User: The target is a bacterial CMD domain protein, and the binder is a nanobody.

Target sequence: MTIFETTALQISGISETSKIGKIISKRSEIFKMSQKAENSVIFPRVCGAFPHELRAWIACYISKKANHIKLANKFLKNANKNATWTNPNCNTKIDLKILISFVDKVSNNTKDVEAKDITILQKAGLADEDIVRLCQLIAFVSFQIRVITGLELVNRGKNE

Starting nanobody: QVQLQESGGGLVQAGGSLRLSCAASGSVSGIINTGWYRQAPGKLRELVAAIFSDGGTIYADSVKGRFTISRDNAKNTVYLQMNSLKAEDTAVYYCNAGTMASGRFSSYWGQGTQVTVSS

Predicted complex (target, then binder):
């Protein structure tokens, strides 16, 4: 996998042959590390409470709410893979309304997050390990949106 | 368990319009998003448009401004209004629904409907 197949560079529209792409090729390790982090939060080997499809859907939801439509599209495609690809060993019991409320609060109203929010998730049946996994997913997607937005701006400036 | 049935495909002249329908049946209360994907011969399936339970929408860049996704909750049906059709829009169009029911996320697909745009 080349760094130009990573989510960050693919969604930013940066090609290997462009001026900015050639510059980025000289500093490729950070993009490889970022892609490994994305894979760890979206497609972990051990799903815990959140199957890969649901993780991708959450990432899509966050991206859509941040109005990053290209990234939302990418994650929705991951969430909606062929039905025969369903992973039967991942089992979440959390109420969707509780999950979405927490995701919205952490991604859009972070300063308002309180201990009560964690207690609600615990009472909904999530182990502490899975609450951490959820927070890591939310934080990573927010980070990725900022990286991609910055890259899009740099790429647009180079092409004009 | 959700079943999706697409309809409304067909042959149309370039510049024309079609309206696709995706009727959902079964356990529809758990649907959190519904979308349209398309697959042209020799290409990967790509997202065209999606609508979420909160009413938010996303569109592929190639169709933005020409296609509109909408939902009729009373009929459990999602529509794709396709205007200003181009030869590049020729593909099999698939409906997809994501569900979250009984603590399980699932994804369901229709069988597809052919759209052919003649130049």

Model: All structures and binding outcomes discussed here are computed, not measured.

User: Numbering sequentially along each chain, what does changing the nanobody's isoleucine 32 to phenylalanine do?

Model: This CDR1 mutation is expected to hurt. Neither the starting design nor the variant can be placed reliably on the target, so contacts cannot explain why. The starting design remains the reference.

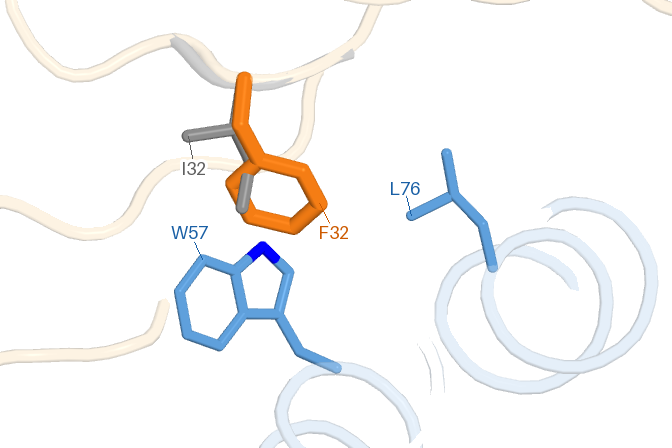
Isoleucine 32 to phenylalanine near target Trp57 and Leu76, with the old binder overlaid on the new pose (old side chain gray, new orange, target blue). Each close-up shows one of several predicted models, with close polar atoms joined by dashes; only those that persist from model to model count as bonds in the text.

User: And isoleucine 32 to histidine?

Model: It ranks worse too. With this more polar ring the binding mode is still unresolved, and Ile32 stays.

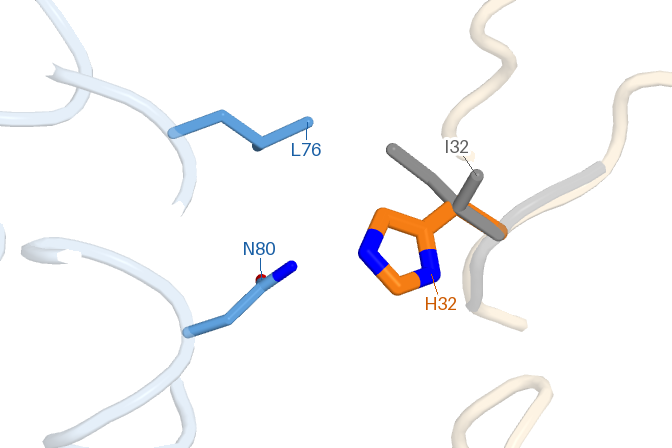
Isoleucine 32 to histidine near target Leu76 and Asn80, with the old binder overlaid on the new pose.

User: What about glycine 98 to asparagine, in CDR3?

Model: The modelled interface improves greatly. The nanobody now settles into a defined position, with its Asn98 hydrogen bonding to Asn80 on a target helix. Glycine has no side chain to offer, whereas an amide can both donate and accept hydrogen bonds. That anchor, perhaps with a less flexible loop, may explain the gain. This variant becomes the reference.

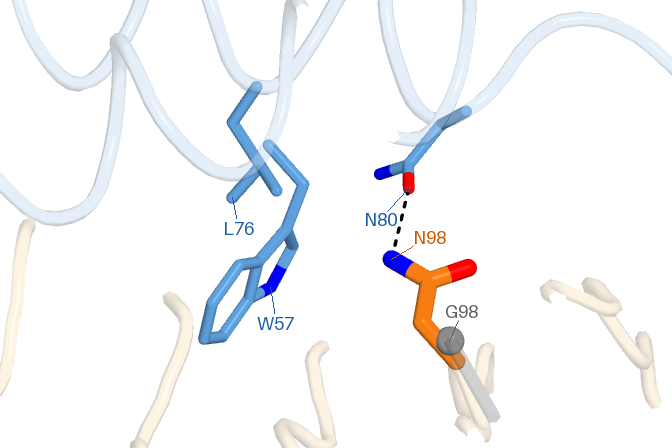
Glycine 98 to asparagine, with target Trp57, Leu76 and Asn80.

User: Suppose we combine asparagine 33 to valine with arginine 104 to glutamine.

Model: The pair is predicted to be very damaging. In CDR1, Asn33 hydrogen bonds to target Trp57, while valine, lacking a polar group, only grazes target Trp57 and Leu76. In CDR3, Arg104 brushes target Asn91 and Thr92, and glutamine brushes just Asn91. The nanobody's Ser107 gains a hydrogen bond to target Asn80, but that does not compensate. The lost bond to Trp57 is a plausible cause, though neither mutation is tested alone.

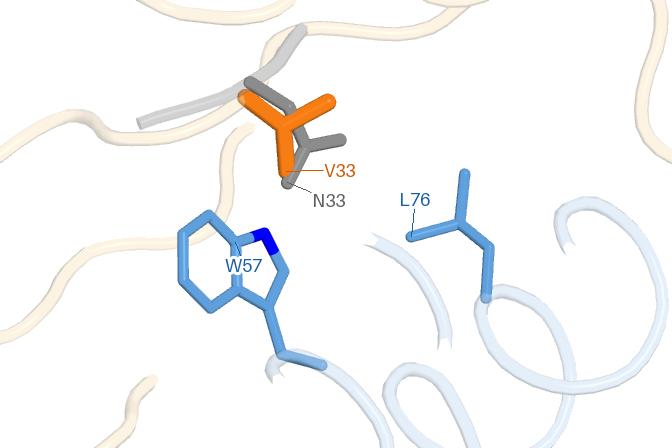
Asparagine 33 to valine, with target Trp57 and Leu76.

User: How do aspartate 54 to threonine and serine 107 to isoleucine fare together?

Model: They rank far worse, and the pose becomes uncertain. In the reference, Asp54 in CDR2 forms a salt bridge with target Lys64, which neutral threonine cannot make. Ser107 in CDR3 lies lightly against target Asn80, Lys81 and Ala83, a mostly polar patch that may not suit isoleucine. Either mutation could be responsible.

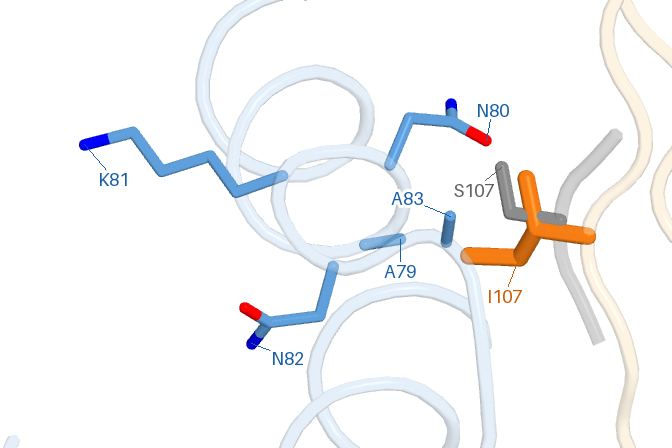
Serine 107 to isoleucine, with target Ala79, Asn80, Lys81, Asn82 and Ala83.

User: What happens with isoleucine 32 to proline plus glycine 103 to alanine?

Model: This variant is predicted to destabilize the complex severely, leaving no dependable placement. In the reference, Ile32 rests against target Trp57 and Leu96, and the backbone of Gly103 in CDR3 hydrogen bonds to that of Thr92 in a target loop. Proline restricts the backbone and alanine disfavors some turns open to glycine, so either might distort its loop.

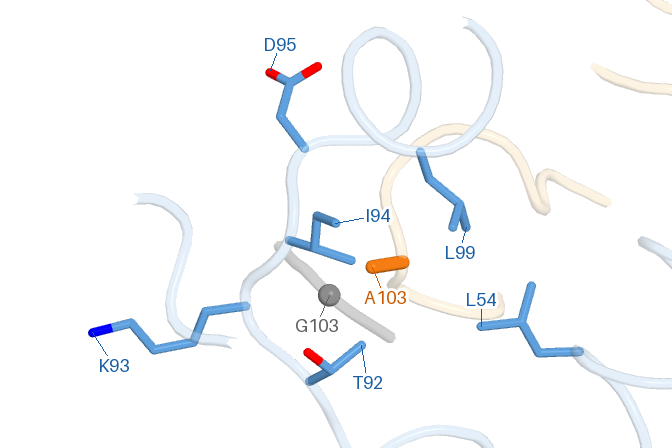
Glycine 103 to alanine, overlaid on the reference pose near target Leu54, Thr92, Lys93 and Ile94.

User: What about aspartate 54 to glutamate alone?

Model: It is expected to hurt. Glutamate keeps the salt bridge to target Lys64, so the contacts do not account for the loss. Its longer, more flexible side chain may be costlier to hold in place. Asp54 stays.

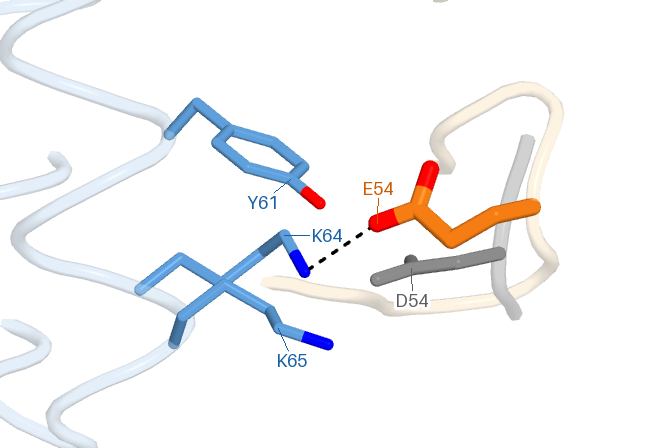
Aspartate 54 to glutamate, with target Tyr61, Lys64 and Lys65.

User: And methionine 100 to tyrosine, in CDR3?

Model: That is predicted to stabilize the complex. Met100 sits against target Leu54 and Leu96. Tyrosine preserves that packing and adds a hydrogen bond to the backbone of target Thr92. A broad ring with a polar tip seems well suited to a hydrophobic patch bordered by a loop. The reference now carries Asn98 and Tyr100.

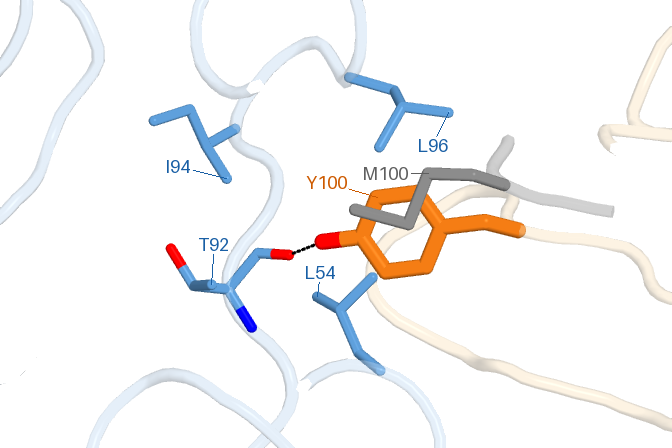
Methionine 100 to tyrosine, with target Leu54, Thr92, Ile94 and Leu96.

User: Next is arginine 104 to proline with phenylalanine 105 to threonine.

Model: The modelled interface deteriorates sharply, and the nanobody's position is no longer clear. Arg104 only skims target Asn91, but its CDR3 neighbor Phe105 lies against target Glu53, Leu54, Trp57 and Ala79. Threonine is probably too small to cover that surface, although proline could also bend the loop unfavorably.

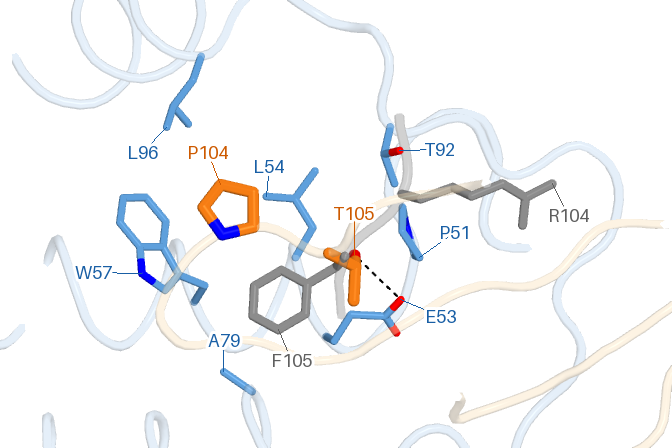
Arginine 104 to proline and phenylalanine 105 to threonine, with target residues including Glu53, Leu54, Trp57 and Ala79.

User: What about arginine 104 to isoleucine with serine 107 to threonine?

Model: Together they are predicted to be advantageous. Arg104 gives up its glancing contact with target Asn91, and isoleucine finds no lasting partner. Where Ser107 only brushes target Ala79 and Asn80, threonine nestles against Asn80. Its extra methyl group may tighten the fit while retaining a hydroxyl, but the credit cannot be assigned to one mutation. Both enter the reference.

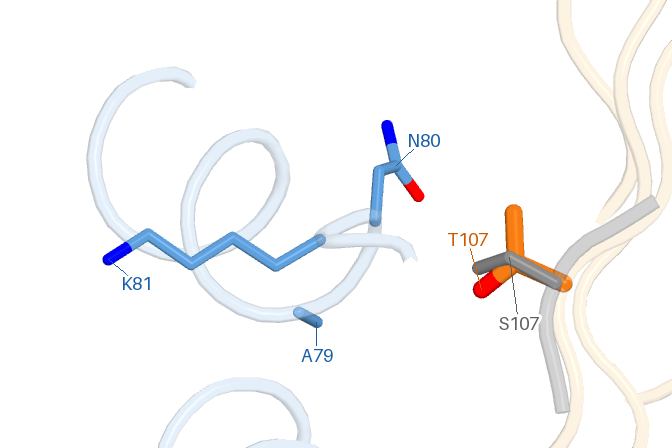
Serine 107 to threonine, with target Ala79, Asn80 and Lys81.

User: How does asparagine 98 to aspartate compare?

Model: It ranks far worse. The nanobody adopts a different pose, where Asp98 lies against target Trp57 and forms a salt bridge with target Lys64, in place of the hydrogen bond to target Asn80. Aspartate is similar in shape to asparagine but charged, and cannot donate a side-chain hydrogen bond. The neutral amide appears to matter, and a new salt bridge does not guarantee a better design.

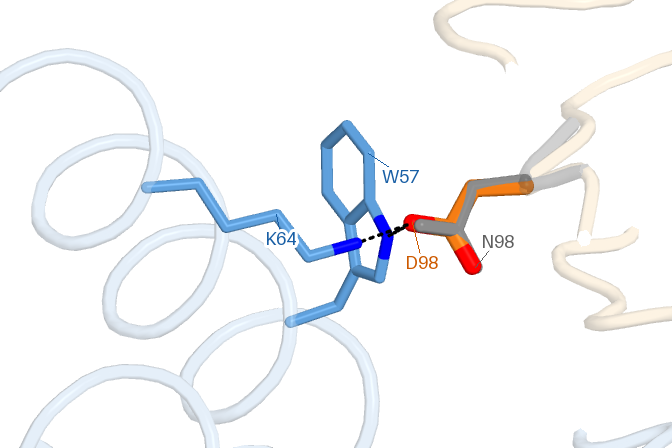
Asparagine 98 to aspartate near target Trp57 and Lys64, with the old binder overlaid on the new pose.

User: And phenylalanine 52 to asparagine, in CDR2?

Model: This is expected to hurt badly. Phe52 covers target Trp57, Cys60 and Lys64 along one helix, and with asparagine no trustworthy pose emerges. A small polar amide probably cannot replace the ring's broad nonpolar contact.

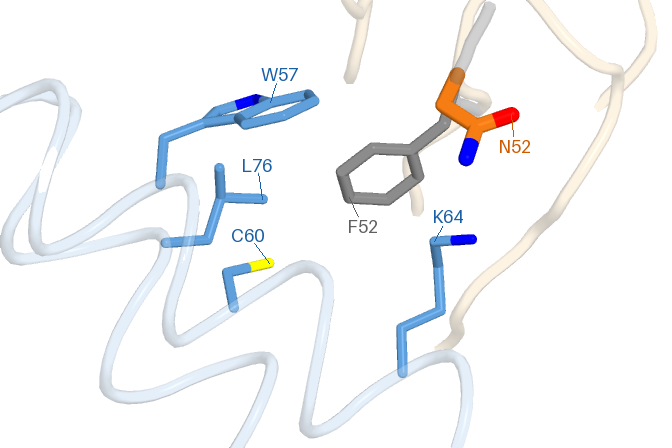
Phenylalanine 52 to asparagine, overlaid on the reference pose with target Trp57, Cys60, Lys64 and Leu76.

User: What does isoleucine 58 to alanine do?

Model: It is predicted to destabilize the complex greatly. Ile58 in CDR2 fits against target Lys64, Ile69 and Ala72, whereas alanine hardly reaches target Ile69 and Asn73. Both side chains are nonpolar, so lost bulk is the likely reason.

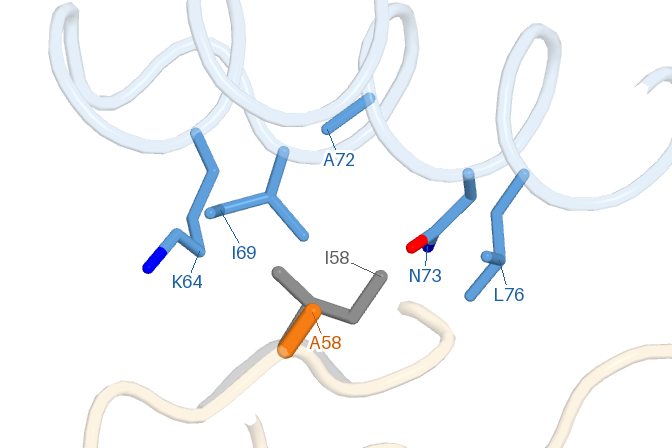
Isoleucine 58 to alanine, with target Lys64, Ile69, Ala72, Asn73 and Leu76.

User: What about phenylalanine 105 to arginine?

Model: The variant ranks far worse and cannot be placed reliably. Although target Glu53 might seem a partner for arginine, Phe105 also contacts target Leu54, Trp57 and Ala79, a nonpolar surface that probably suits a ring better than a charge. This single mutation shows that replacing Phe105 can be enough to undo the modelled pose.

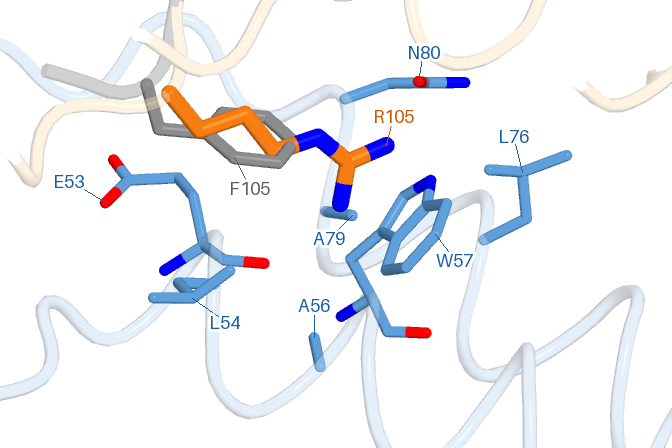
Phenylalanine 105 to arginine, overlaid on the reference pose with target residues including Glu53, Leu54, Trp57 and Ala79.

User: And isoleucine 32 to phenylalanine together with glycine 103 to glutamine?

Model: The combination is predicted to be highly damaging. Phe32 meets target Trp57 and Leu96 just as isoleucine does. Gly103 lightly touches target Cys90, Thr92 and Lys93, while glutamine leans on Lys93 alone. These contacts do not explain so large a drop. Phe32 also ranks worse in the starting design, and the loop may need glycine's flexibility, so both are suspects.

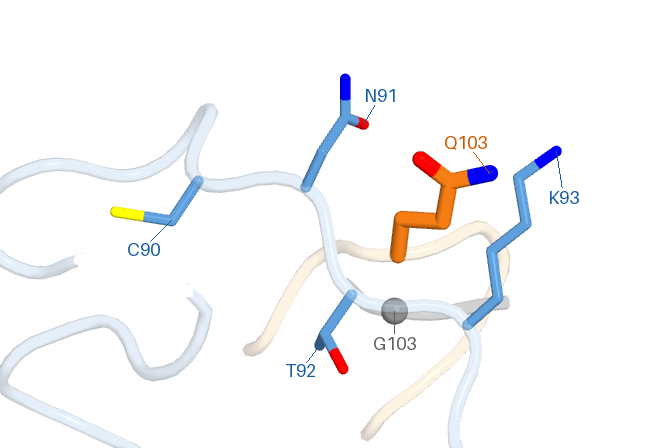
Glycine 103 to glutamine, with target Cys90, Asn91, Thr92 and Lys93.

User: How does tyrosine 100 to threonine fare?

Model: The modelled interface deteriorates. Tyr100 presses against target Leu54 and Leu96, which the shorter threonine scarcely reaches. Methionine and tyrosine both make that contact, suggesting that this position needs reach and nonpolar surface more than a hydroxyl alone.

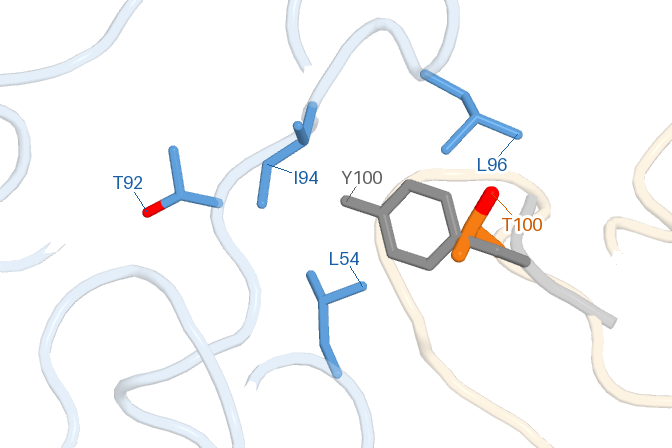
Tyrosine 100 to threonine, with target Leu54, Thr92, Ile94 and Leu96.

User: What about serine 102 to glutamine, in CDR3?

Model: It is predicted to be tolerated, ranking about level with the reference. Serine grazes target Lys93 and glutamine lies more fully against it, but the added contact brings no clear benefit. Ser102 stays.

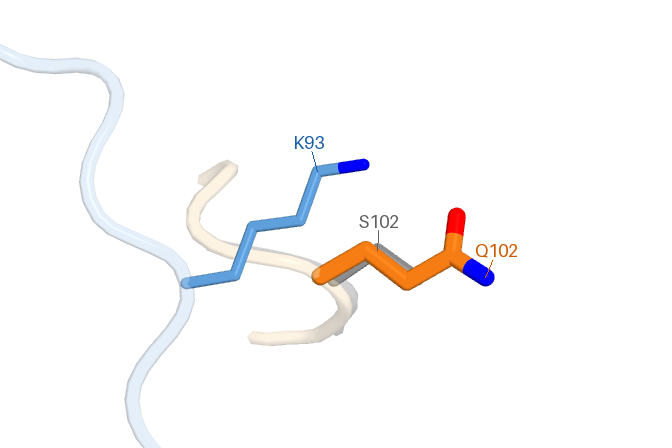
Serine 102 to glutamine, with target Lys93.

User: Which design is best overall, and what does this target want?

Model: The best carries glycine 98 to asparagine, methionine 100 to tyrosine, arginine 104 to isoleucine and serine 107 to threonine, all in CDR3. It ranks far better than the start, and its interface is predicted with confidence.

Final nanobody: QVQLQESGGGLVQAGGSLRLSCAASGSVSGIINTGWYRQAPGKLRELVAAIFSDGGTIYADSVKGRFTISRDNAKNTVYLQMNSLKAEDTAVYYCNANTYASGIFSTYWGQGTQVTVSS

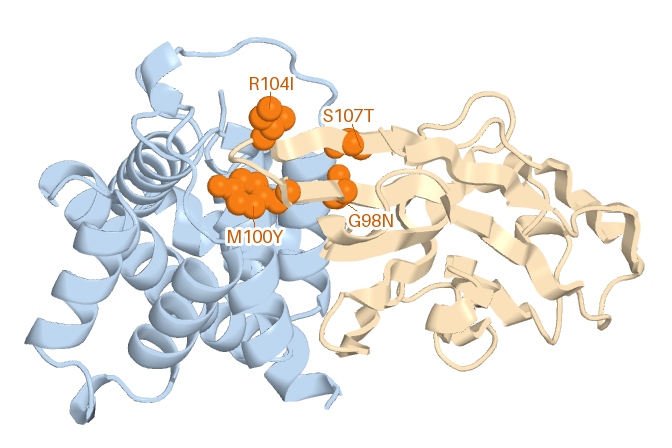
The final complex, with the target pale blue, the nanobody pale orange and the mutated side chains as orange spheres.

The predictions favor large nonpolar side chains over the target's helices: the nanobody's Phe52 and Phe105 against target Trp57, Tyr100 against target Leu54 and Leu96, and Ile58 against target Ile69 and Ala72. At nanobody position 32, no tested replacement improves on isoleucine.

They also favor neutral polar groups around target Asn80, which hydrogen bonds with the nanobody's Asn98, Asn96 and framework Tyr37 and touches its Thr107. The nanobody's Asn33 bonds to target Trp57, and its Asp54, preferred over glutamate, pairs with target Lys64. Framework Asp61 pairs with target Lys70 and framework Leu47 meets target Asn73, though neither is tested by mutation.

Nanobody positions 102 and 104 appear to allow some variation. The predictions argue against shrinking the side chain at 52, 58 or 100, introducing aspartate at 98 or arginine at 105, and, less certainly, replacing Asn33 or Gly103.